Client: Which surface of the target, a DUF1285 domain-containing protein from Falsirhodobacter, does this antibody Fv cover?

Target: MPKTDDAQNAVRGLIRTSGPAPVHLWDPPFCGMIDMRIDREGVWHHEGRPITRPALVQLFSNILKREGEGYVLVTPVEKVGITVEDVPFVVIDAHVAGAGIDLITQVGDRVPLTGLRMAGDVPYAPIRGGMEGRIDRKTFYRLVDLAVEEDGRIGLRTDRFIPIGPAAA

Starting Fv: VH: EVKLVESGGGLVKLGGSLKLSCAASGFTFSDYVMSWVRQTPEKRLELVAAINPDGGTTYYPDTVKGLFTISRDNAKNTLYLQMSRLKSEDTALYYCTRVIVDYDFLTAIDYWGQGTSVTVSS VL: DIVLTQSTSSLSASLGDRVTITCRASQDVLGTLSWYQQRPDGTVKLLIYYTDDLASGVPSRFSGSGSGTDYSLTITNLEQEDIATYFCQQGLGKKLFTFGGGTKLEIK

Modelled complex:
């Protein structure tokens, strides 16, 4: 399927004018799967090739919706399924923001840290719409450097205590 | 240079049939979604039909579904529109158009032909 | 179906003027709103992809803006060659895309 250079320019306007779309308000017909995939590192692929333009990735992430065990891109008139190998977001940075911590995703989301789910040694955090992000290794170590001990546990203090694990003996 | 040249328009009686053709050049025809867009005498533009690059999938609005058939011959770089049971509201200027489809999801029309006129008379 | 409304069907302006043509969608089209110029001889060309990206060869005096349901085409330093009818079109999804009713621009 050919793409024009103008398609790359065209999605610029979508990014500037809206964040995540109100995908929960739309219940269009399912129109099948397309060959689009988010890999374990959070890289979006179409027809086996990485989508390297951040603006295009941001556009597609803004219409992404979790439905049951799967993921769809949704408009008011159609939805199409895509493949997500793990979770759709990767947290690539974090910043102290007042009393809280903001997470930055590979697609440019900036959201408050509200919790952690540890799957073995792999940290996941809620991002939006019931979807999670995997916190990359360097960002997680930086978060651990901010951790405090409370009641025998190591965790991050925001407006609440977000535990990481038990305090070392 | 992309060129789209329509032909086959003319005057046709109510209930009649007509086949439009569009000769394409200047690009790899078999790589593109193609469509027909018509402009009514009131100057409104409306999609009439679209067809996938391989010809295997077609799209029609309800107003012409079952009456018009879009097809393509990729060996001849030619797009077709077969129109049947023509009504007065089918009187229009019919444009051949090249559609860009990005990531199976986003569409725009990047080239239009000159149009071929169809007049349906009683 | 997504309905596009261009509330002004005809517009007169003077050479050198700045004009703005609007397009409203019945639903959020997520910035997939494109603009076309139809000259009096019936030739049609793409002006602007998806809200604000100029197509190749289009003069910089054309610009687009908008979000959600509300979009605009702006022409500055109006020239004689800009006499045309301008149409918006939504391109969200690959099925059955739609057009606005058009705005005819005339030079006084």
């Amino acid at each position: 399927m050919p793409k024009t250079d103008d398609a790359q320019n065209a999605v610029r306007g979508l990014i500037r004018t809206s964040g995540p779309a109100p995908v929960h308000l739309w219940d269009p017909p399912f129109c099948g799967m397309i060959d689009m995939r988010i890999d374990r590192e959070g890289v979006w692929h179409h027809e086996g090739r990485p989508i390297t333009r951040p603006a295009l990735v941001q556009l597609f992430s803004n219409i992404l919706k979790r439905e049951g065990e799967g993921y769809v891109l949704v408009t008011p008139v159609e939805k199409v399924g895509i493949t997500v190998e793990d979770v759709p977001f990767v947290v690539i940075d974090a910043h102290v923001a007042g009393a809280g911590i903001d997470l930055i995703t590979q697609v440019g989301d900036r959201v408050p840290l509200t919790g952690l789910r540890m799957a073995g040694d792999v940290p996941y955090a809620p991002i939006r719409g019931g979807m999670e992000g995997r916190i990359d290794r360097k960002t997680f170590y930086r978060l651990v450097d901010l951790a405090v001990e409370e009641d025998g546990r190591i965790g991050l203090r925001t407006d609440r205590f977000i535990p990481i694990g038990p305090a070392a003996a | 240079e992309v060129k789209l040249v329509e032909s086959g328009g003319g005057l046709v009686k109510l209930g009649g049939s007509l086949k439009l053709s569009c000769a394409a050049s200047g690009f790899t025809f078999s790589d593109y979604v193609m469509s027909w867009v018509r402009q009514t005498p009131e100057k409104r533009l409306e999609l009439v039909a679209a067809i996938n690059p391989d010809g295997g999938t077609t799209y029609y609005p309800d107003t012409v579904k079952g009456l018009f058939t879009i097809s393509r011959d990729n060996a001849k770089n030619t797009l077709y529109l077969q129109m049947s049971r023509l009504k007065s509201e089918d009187t229009a200027l019919y444009y051949c158009t090249r559609v860009i489809v990005d990531y199976d999801f986003l569409t725009a029309i990047d080239y239009w032909g000159q149009g071929t006129s169809v007049t349906v008379s009683s | 179906d997504i309905v596009l409304t261009q509330s002004t069907s005809s517009l007169s302006a003077s050479l050198g003027d700045r004009v703005t043509i609007t397009c409203r969608a019945s639903q959020d089209v997520l910035g997939t709103l494109s603009w076309y110029q139809q000259r009096p001889d019936g030739t049609v060309k793409l002006l602007i992809y998806y809200t604000d990206d100029l197509a190749s060869g289009v003069p910089s005096r054309f610009s687009g803006s908008g979000s959600g349901t509300d979009y605009s085409l702006t022409i500055t330093n109006l020239e004689q060659e800009d006499i045309a009818t301008y149409f918006c079109q939504q391109g969200l999804g690959k099925k059955l895309f739609t057009f606005g009713g058009g705005t005819k621009l005339e030079i006084k």

Consultant: A largely hydrophobic patch of helix, strand and loop, with charges around its rim. All structures and binding outcomes here are computed predictions, not measurements. Numbering runs sequentially along each chain. Binder residues are marked heavy or light; the rest are the target's.

Client: Take glycine in place of heavy Tyr103, leucine in place of heavy Phe105 and valine in place of light Thr32. The tyrosine contacts Met36, His46, Ile51, Leu56 and Phe60; the phenylalanine, Ile63, Leu73, Thr75 and Val80; the threonine, nothing steadily. Would this mutant outcompete our starting reference?

Consultant: No, it is predicted to lose. It finds no reliable placement, perhaps because both rings are gone.

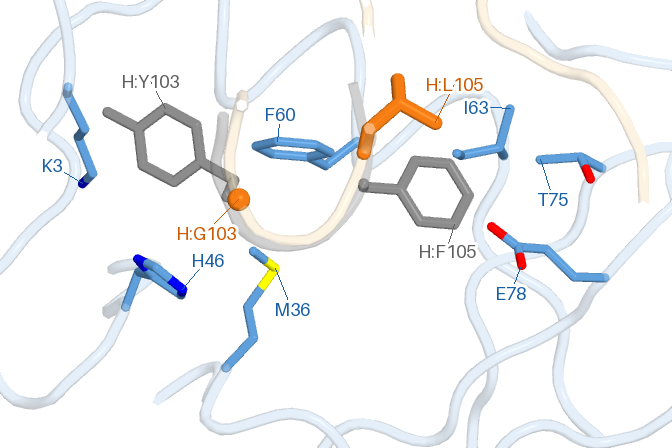
Heavy Gly103 and Leu105 are overlaid on the reference pose near Phe60 and Ile63, with old side chains gray, new ones orange and target residues blue. Each close-up shows one of several predicted models, with close polar atoms joined by dashes; the discussion ignores those that don't recur across predictions.

Client: Is leucine in place of heavy Ile100, which lacks steady contacts, with isoleucine in place of heavy Tyr103, an improvement?

Consultant: No, a predicted step backward. The pose is uncertain; branched isoleucine may fit the tyrosine's site poorly.

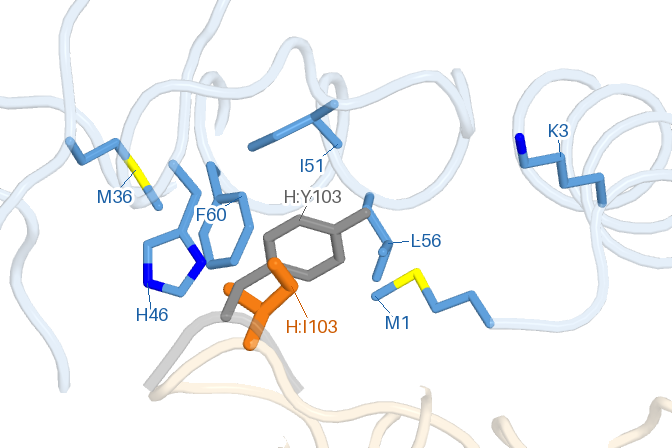
Isoleucine replaces heavy Tyr103 near Met36, His46 and Phe60.

Client: Does binding rise with glutamate in place of heavy Asp102, valine in place of light Leu30 and phenylalanine in place of light Leu92? The originals touch Ala7, Ile63 and Thr75, respectively.

Consultant: No, predicted binding stays about flat. The pose shifts: glutamate loses Ala7, valine adds Trp26 and phenylalanine keeps Thr75. Heavy Phe105 trades several partners, so gains and losses may cancel. The reference stays.

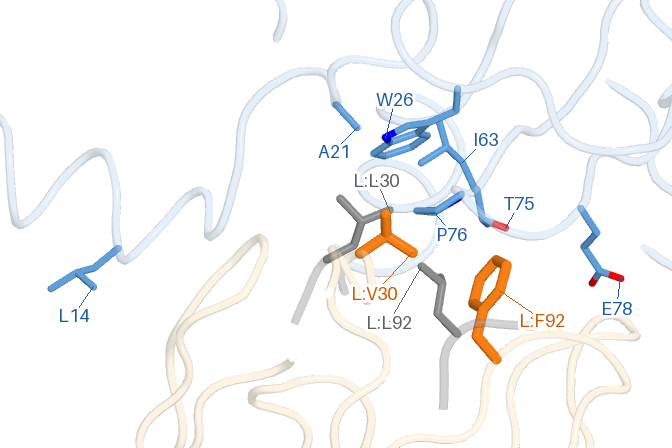
The new light Val30 and Phe92 appear with Trp26, Ile63 and Thr75.

Client: Light Lys94 makes a backbone hydrogen bond to Glu78. Does arginine in its place, with glycine in place of heavy Tyr103, improve binding, or is it a liability?

Consultant: It's a predicted liability. No clear pose emerges, possibly because nothing offsets the lost tyrosine packing.

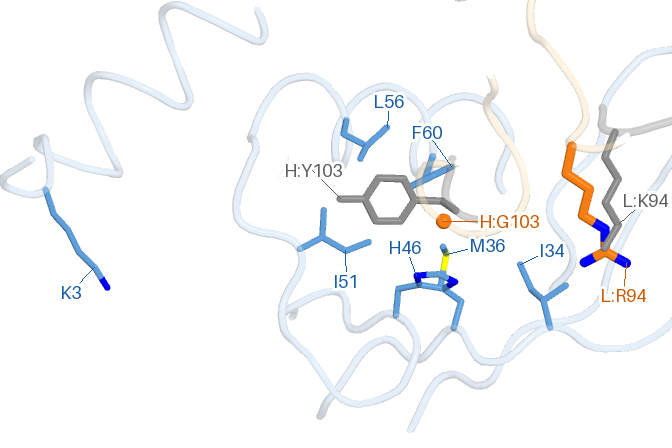
The mutations to heavy Gly103 and light Arg94 appear with Met36, His46 and Phe60.

Client: Does complementarity improve with those same mutations plus isoleucine in place of light Leu30, which rests against Ile63?

Consultant: Yes, predicted binding improves, and this becomes the reference. In a shifted pose, light Ile30 touches Trp26, Ile63 and Thr75, and light Arg94 forms a salt bridge with Glu78. Heavy Gly103 only grazes the target, while heavy Phe105 adds Ile34 and Phe60. Only isoleucine separates this mutant from the previous one, so its packing probably makes the combination work.

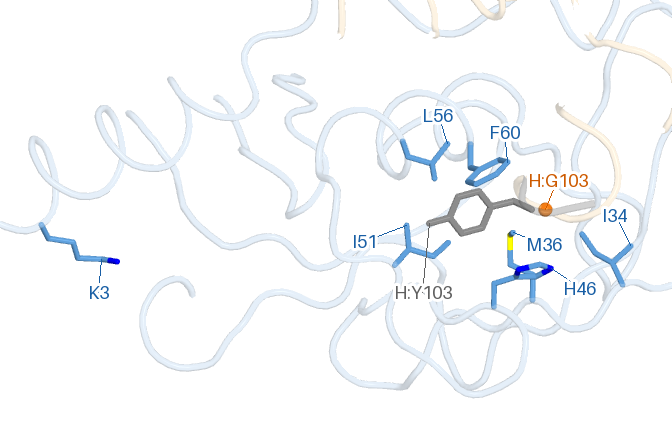
Glycine replaces heavy Tyr103 near Ile34, Met36, His46 and Phe60.

Client: Is binding gained or reduced with asparagine in place of heavy Gly103, leucine in place of light Tyr49 and glutamate in place of light Tyr50? The first tyrosine touches Arg53; the second, Leu56 and Leu59.

Consultant: Greatly reduced, in the prediction, with no dependable pose. Glutamate probably suits those leucines poorly, though any of these mutations could contribute.

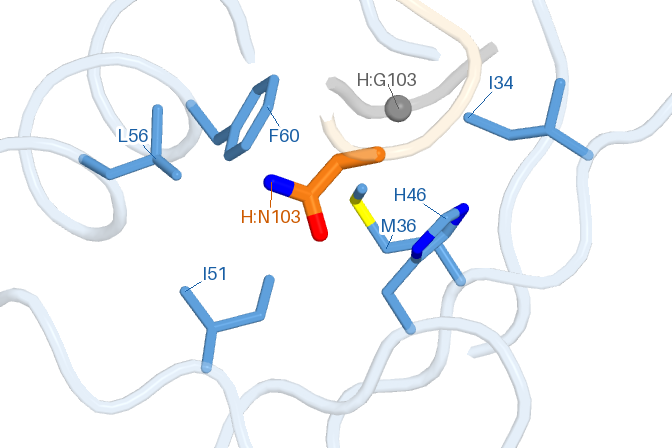
Asparagine replaces heavy Gly103 near Met36, His46 and Phe60.

Client: Consider serine in place of heavy Phe105, glutamate in place of light Asp28 and isoleucine in place of light Thr32. The originals meet the hydrophobic patch, Trp26 and, faintly, Leu59. Would this outcompete the reference?

Consultant: No, it is expected to lose badly. Its placement is unresolved; small, polar serine probably cannot replace the ring's packing.

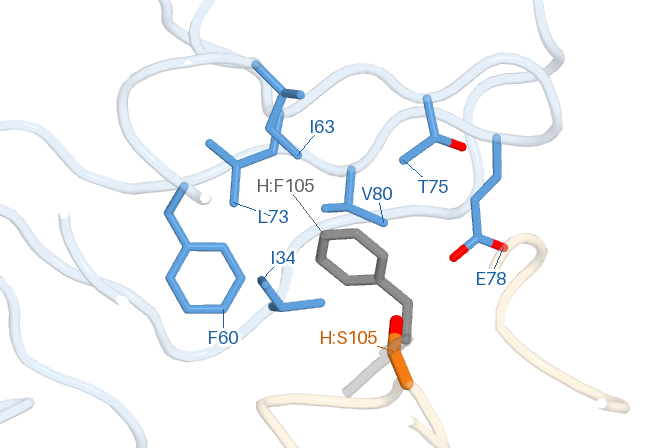
Serine replaces heavy Phe105, overlaid on the reference pose near Phe60, Leu73 and Val80.

Client: Heavy Asp104 touches Ile34 and hydrogen-bonds to His46; light Asp53 pairs with Arg53. Are alanine and serine in their respective places, plus glutamate in place of light Asp28, an improvement?

Consultant: No, a large predicted step backward, without a settled pose. Losing those polar links may outweigh relieving repulsion between heavy Asp104 and Glu47.

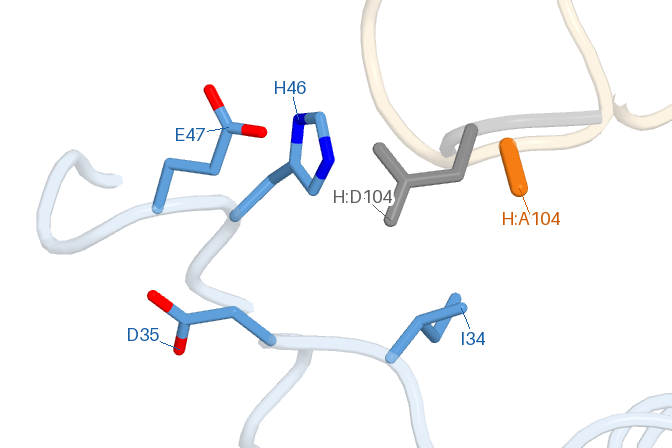
Alanine replaces heavy Asp104 near Ile34, His46 and Glu47.

Client: Does binding rise with tyrosine in place of heavy Phe105 and lysine in place of light Tyr50, both on hydrophobic surfaces?

Consultant: No, predicted binding falls steeply. The new contacts are uncertain, but burying a hydroxyl or a charge there is probably costly.

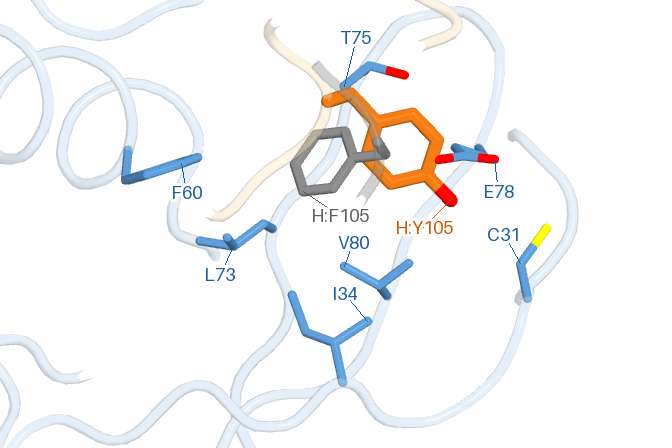
Tyrosine replaces heavy Phe105, overlaid on the reference pose near Ile34, Phe60 and Leu73.

Client: Is serine in place of heavy Gly103, with proline in place of the salt-bridging light Arg94, a help or a liability?

Consultant: A severe predicted liability, leaving no convincing pose. Proline removes the charge facing Glu78, and both mutations may restrict their loops.

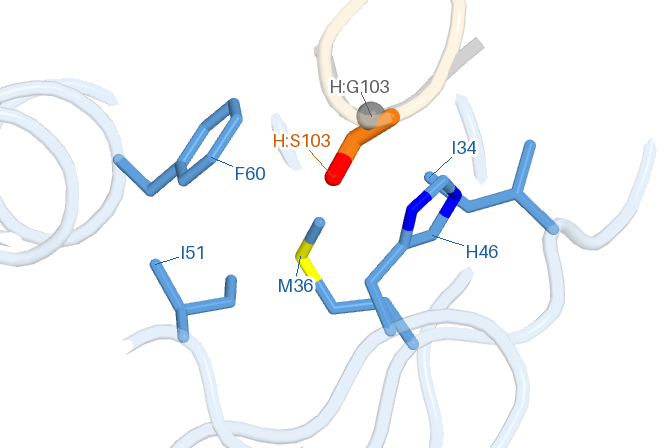
Serine replaces heavy Gly103, overlaid on the reference pose near Met36 and His46.

Client: Does complementarity improve with arginine in place of light Tyr49, against Arg53, and phenylalanine in place of light Leu92, against Thr75 and Val77?

Consultant: No, modelled binding worsens. Phenylalanine keeps both contacts, but arginine probably repels Arg53. The Glu78 salt bridge also disappears.

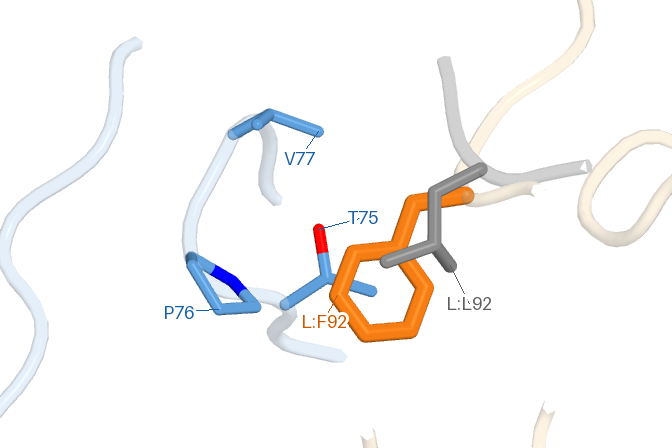
Phenylalanine replaces light Leu92 near Thr75, Pro76 and Val77.

Client: Is binding gained or reduced with tyrosine in place of heavy Phe105, leucine in place of light Gly31 and valine in place of light Gly93? The glycines brush Leu59 and Val77, respectively.

Consultant: Sharply reduced, by prediction, with no trustworthy placement. The hydroxyl is again suspect, and larger side chains may not fit the glycine sites.

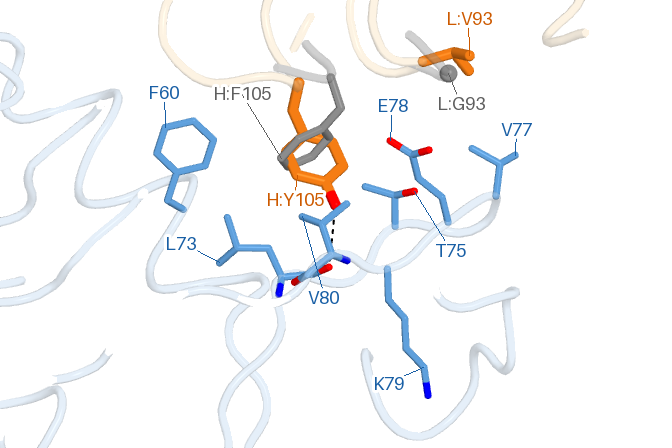
The new heavy Tyr105 and light Val93 appear with Phe60, Leu73 and Val77.

Client: Take arginine in place of heavy Ala108, valine in place of heavy Ile109 and serine in place of light Asp52. Only the aspartate has a steady contact, a hydrogen bond to Thr17. Would this outcompete the reference?

Consultant: Yes, it is predicted to, and it becomes the reference. Serine skims Arg16, valine has no steady partner, and light Ile2 gains Val77. Yet arginine sits near the like-charged Arg53 and light Ile30 loses Thr75, so the contacts hardly explain the gain.

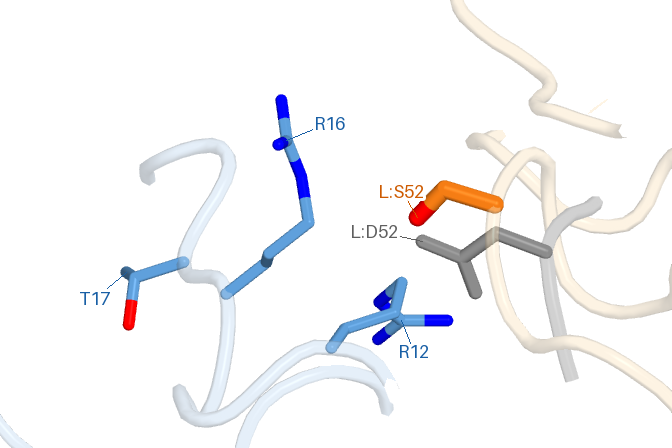
Serine replaces light Asp52 near Arg12, Arg16 and Thr17.

Client: Is serine in place of heavy Asp54, with glutamate in place of both heavy Ile100 and light Ala55, an improvement? None of the originals steadily touches the target.

Consultant: No, a predicted step backward. The replacements make no steady contact either. Heavy Leu106 gains Leu59 and light Ile2 loses Val77, leaving the cause unclear.

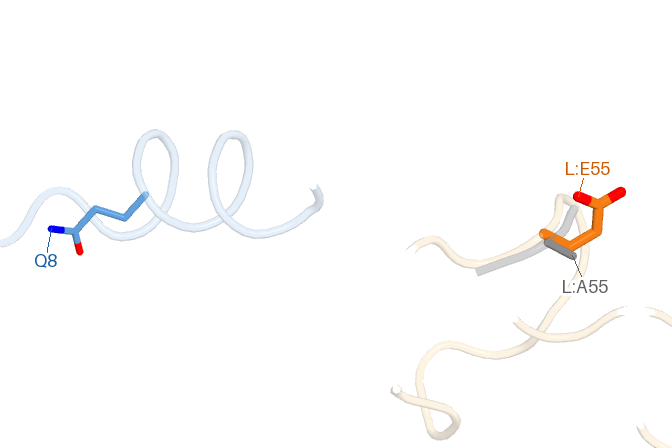
Glutamate replaces light Ala55, shown with Gln8.

Client: Does binding rise with asparagine in place of heavy Thr107 and histidine in place of light Leu96? Neither original has a lasting contact.

Consultant: Yes, predicted binding rises, and both mutations carry forward. The contacts are unchanged and offer no explanation.

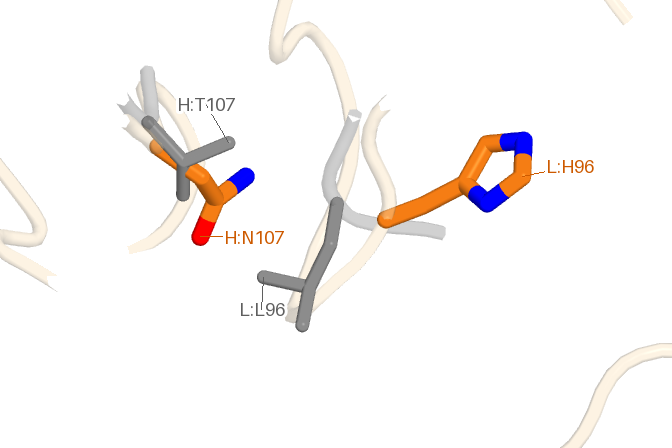
The new heavy Asn107 and light His96 appear with no target residue close enough to draw.

Client: Consider glutamate in place of heavy Thr57, which lacks steady contacts, valine in place of light Thr32, against Leu59, and histidine in place of light Tyr49, now just grazing Arg53. Improvement or liability?

Consultant: It improves predicted binding and becomes the reference. Valine only brushes Leu59, the other two have no steady partner, and light Tyr50 loses Leu56. Contacts don't account for this gain.

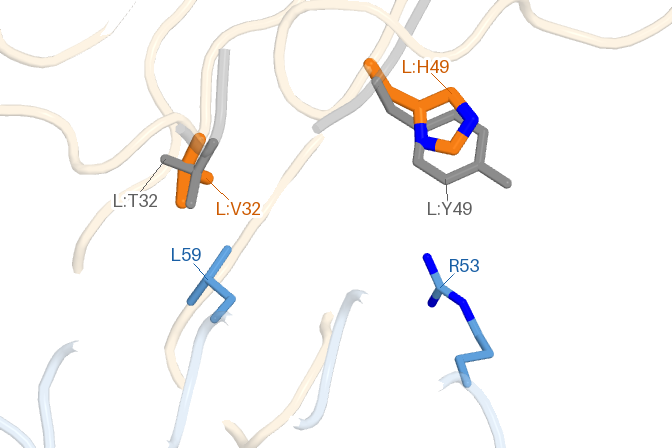
The new light Val32 and His49 appear with Arg53 and Leu59.

Client: Which design is best overall?

Consultant: That last mutant, predicted to bind far better than the start: VH: EVKLVESGGGLVKLGGSLKLSCAASGFTFSDYVMSWVRQTPEKRLELVAAINPDGGETYYPDTVKGLFTISRDNAKNTLYLQMSRLKSEDTALYYCTRVIVDGDFLNRVDYWGQGTSVTVSS VL: DIVLTQSTSSLSASLGDRVTITCRASQDVIGVLSWYQQRPDGTVKLLIHYTSDLASGVPSRFSGSGSGTDYSLTITNLEQEDIATYFCQQGLGRKHFTFGGGTKLEIK

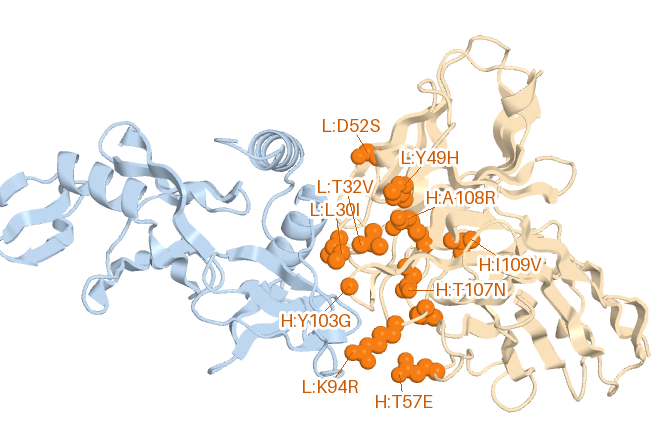
The final complex shows the target in pale blue and the binder in pale orange, with side chains changed from the start as orange spheres.

Client: What does this target want from a binder?

Consultant: The predictions favor a hydrophobic center: heavy Phe105 against Ile34, Phe60, Ile63, Leu73, Thr75 and Val80, with heavy Leu106 and light Tyr50 covering Leu59. They favor aliphatic light Ile30 on Trp26 and Ile63, in combination with tiny heavy Gly103 and light Arg94, while light Leu92 covers Thr75.

At the rim they favor acidic partners: in the final model, heavy Asp102 pairs with Arg53, heavy Asp104 with His46, and light Asp53 with Arg16.

They argue against hydroxyl-bearing replacements for heavy Phe105, charges in place of light Tyr50, arginine at light position 49, proline at light position 94, and bulk at light Gly31 and Gly93. Those mutations all come in combinations, so each warning is an inference.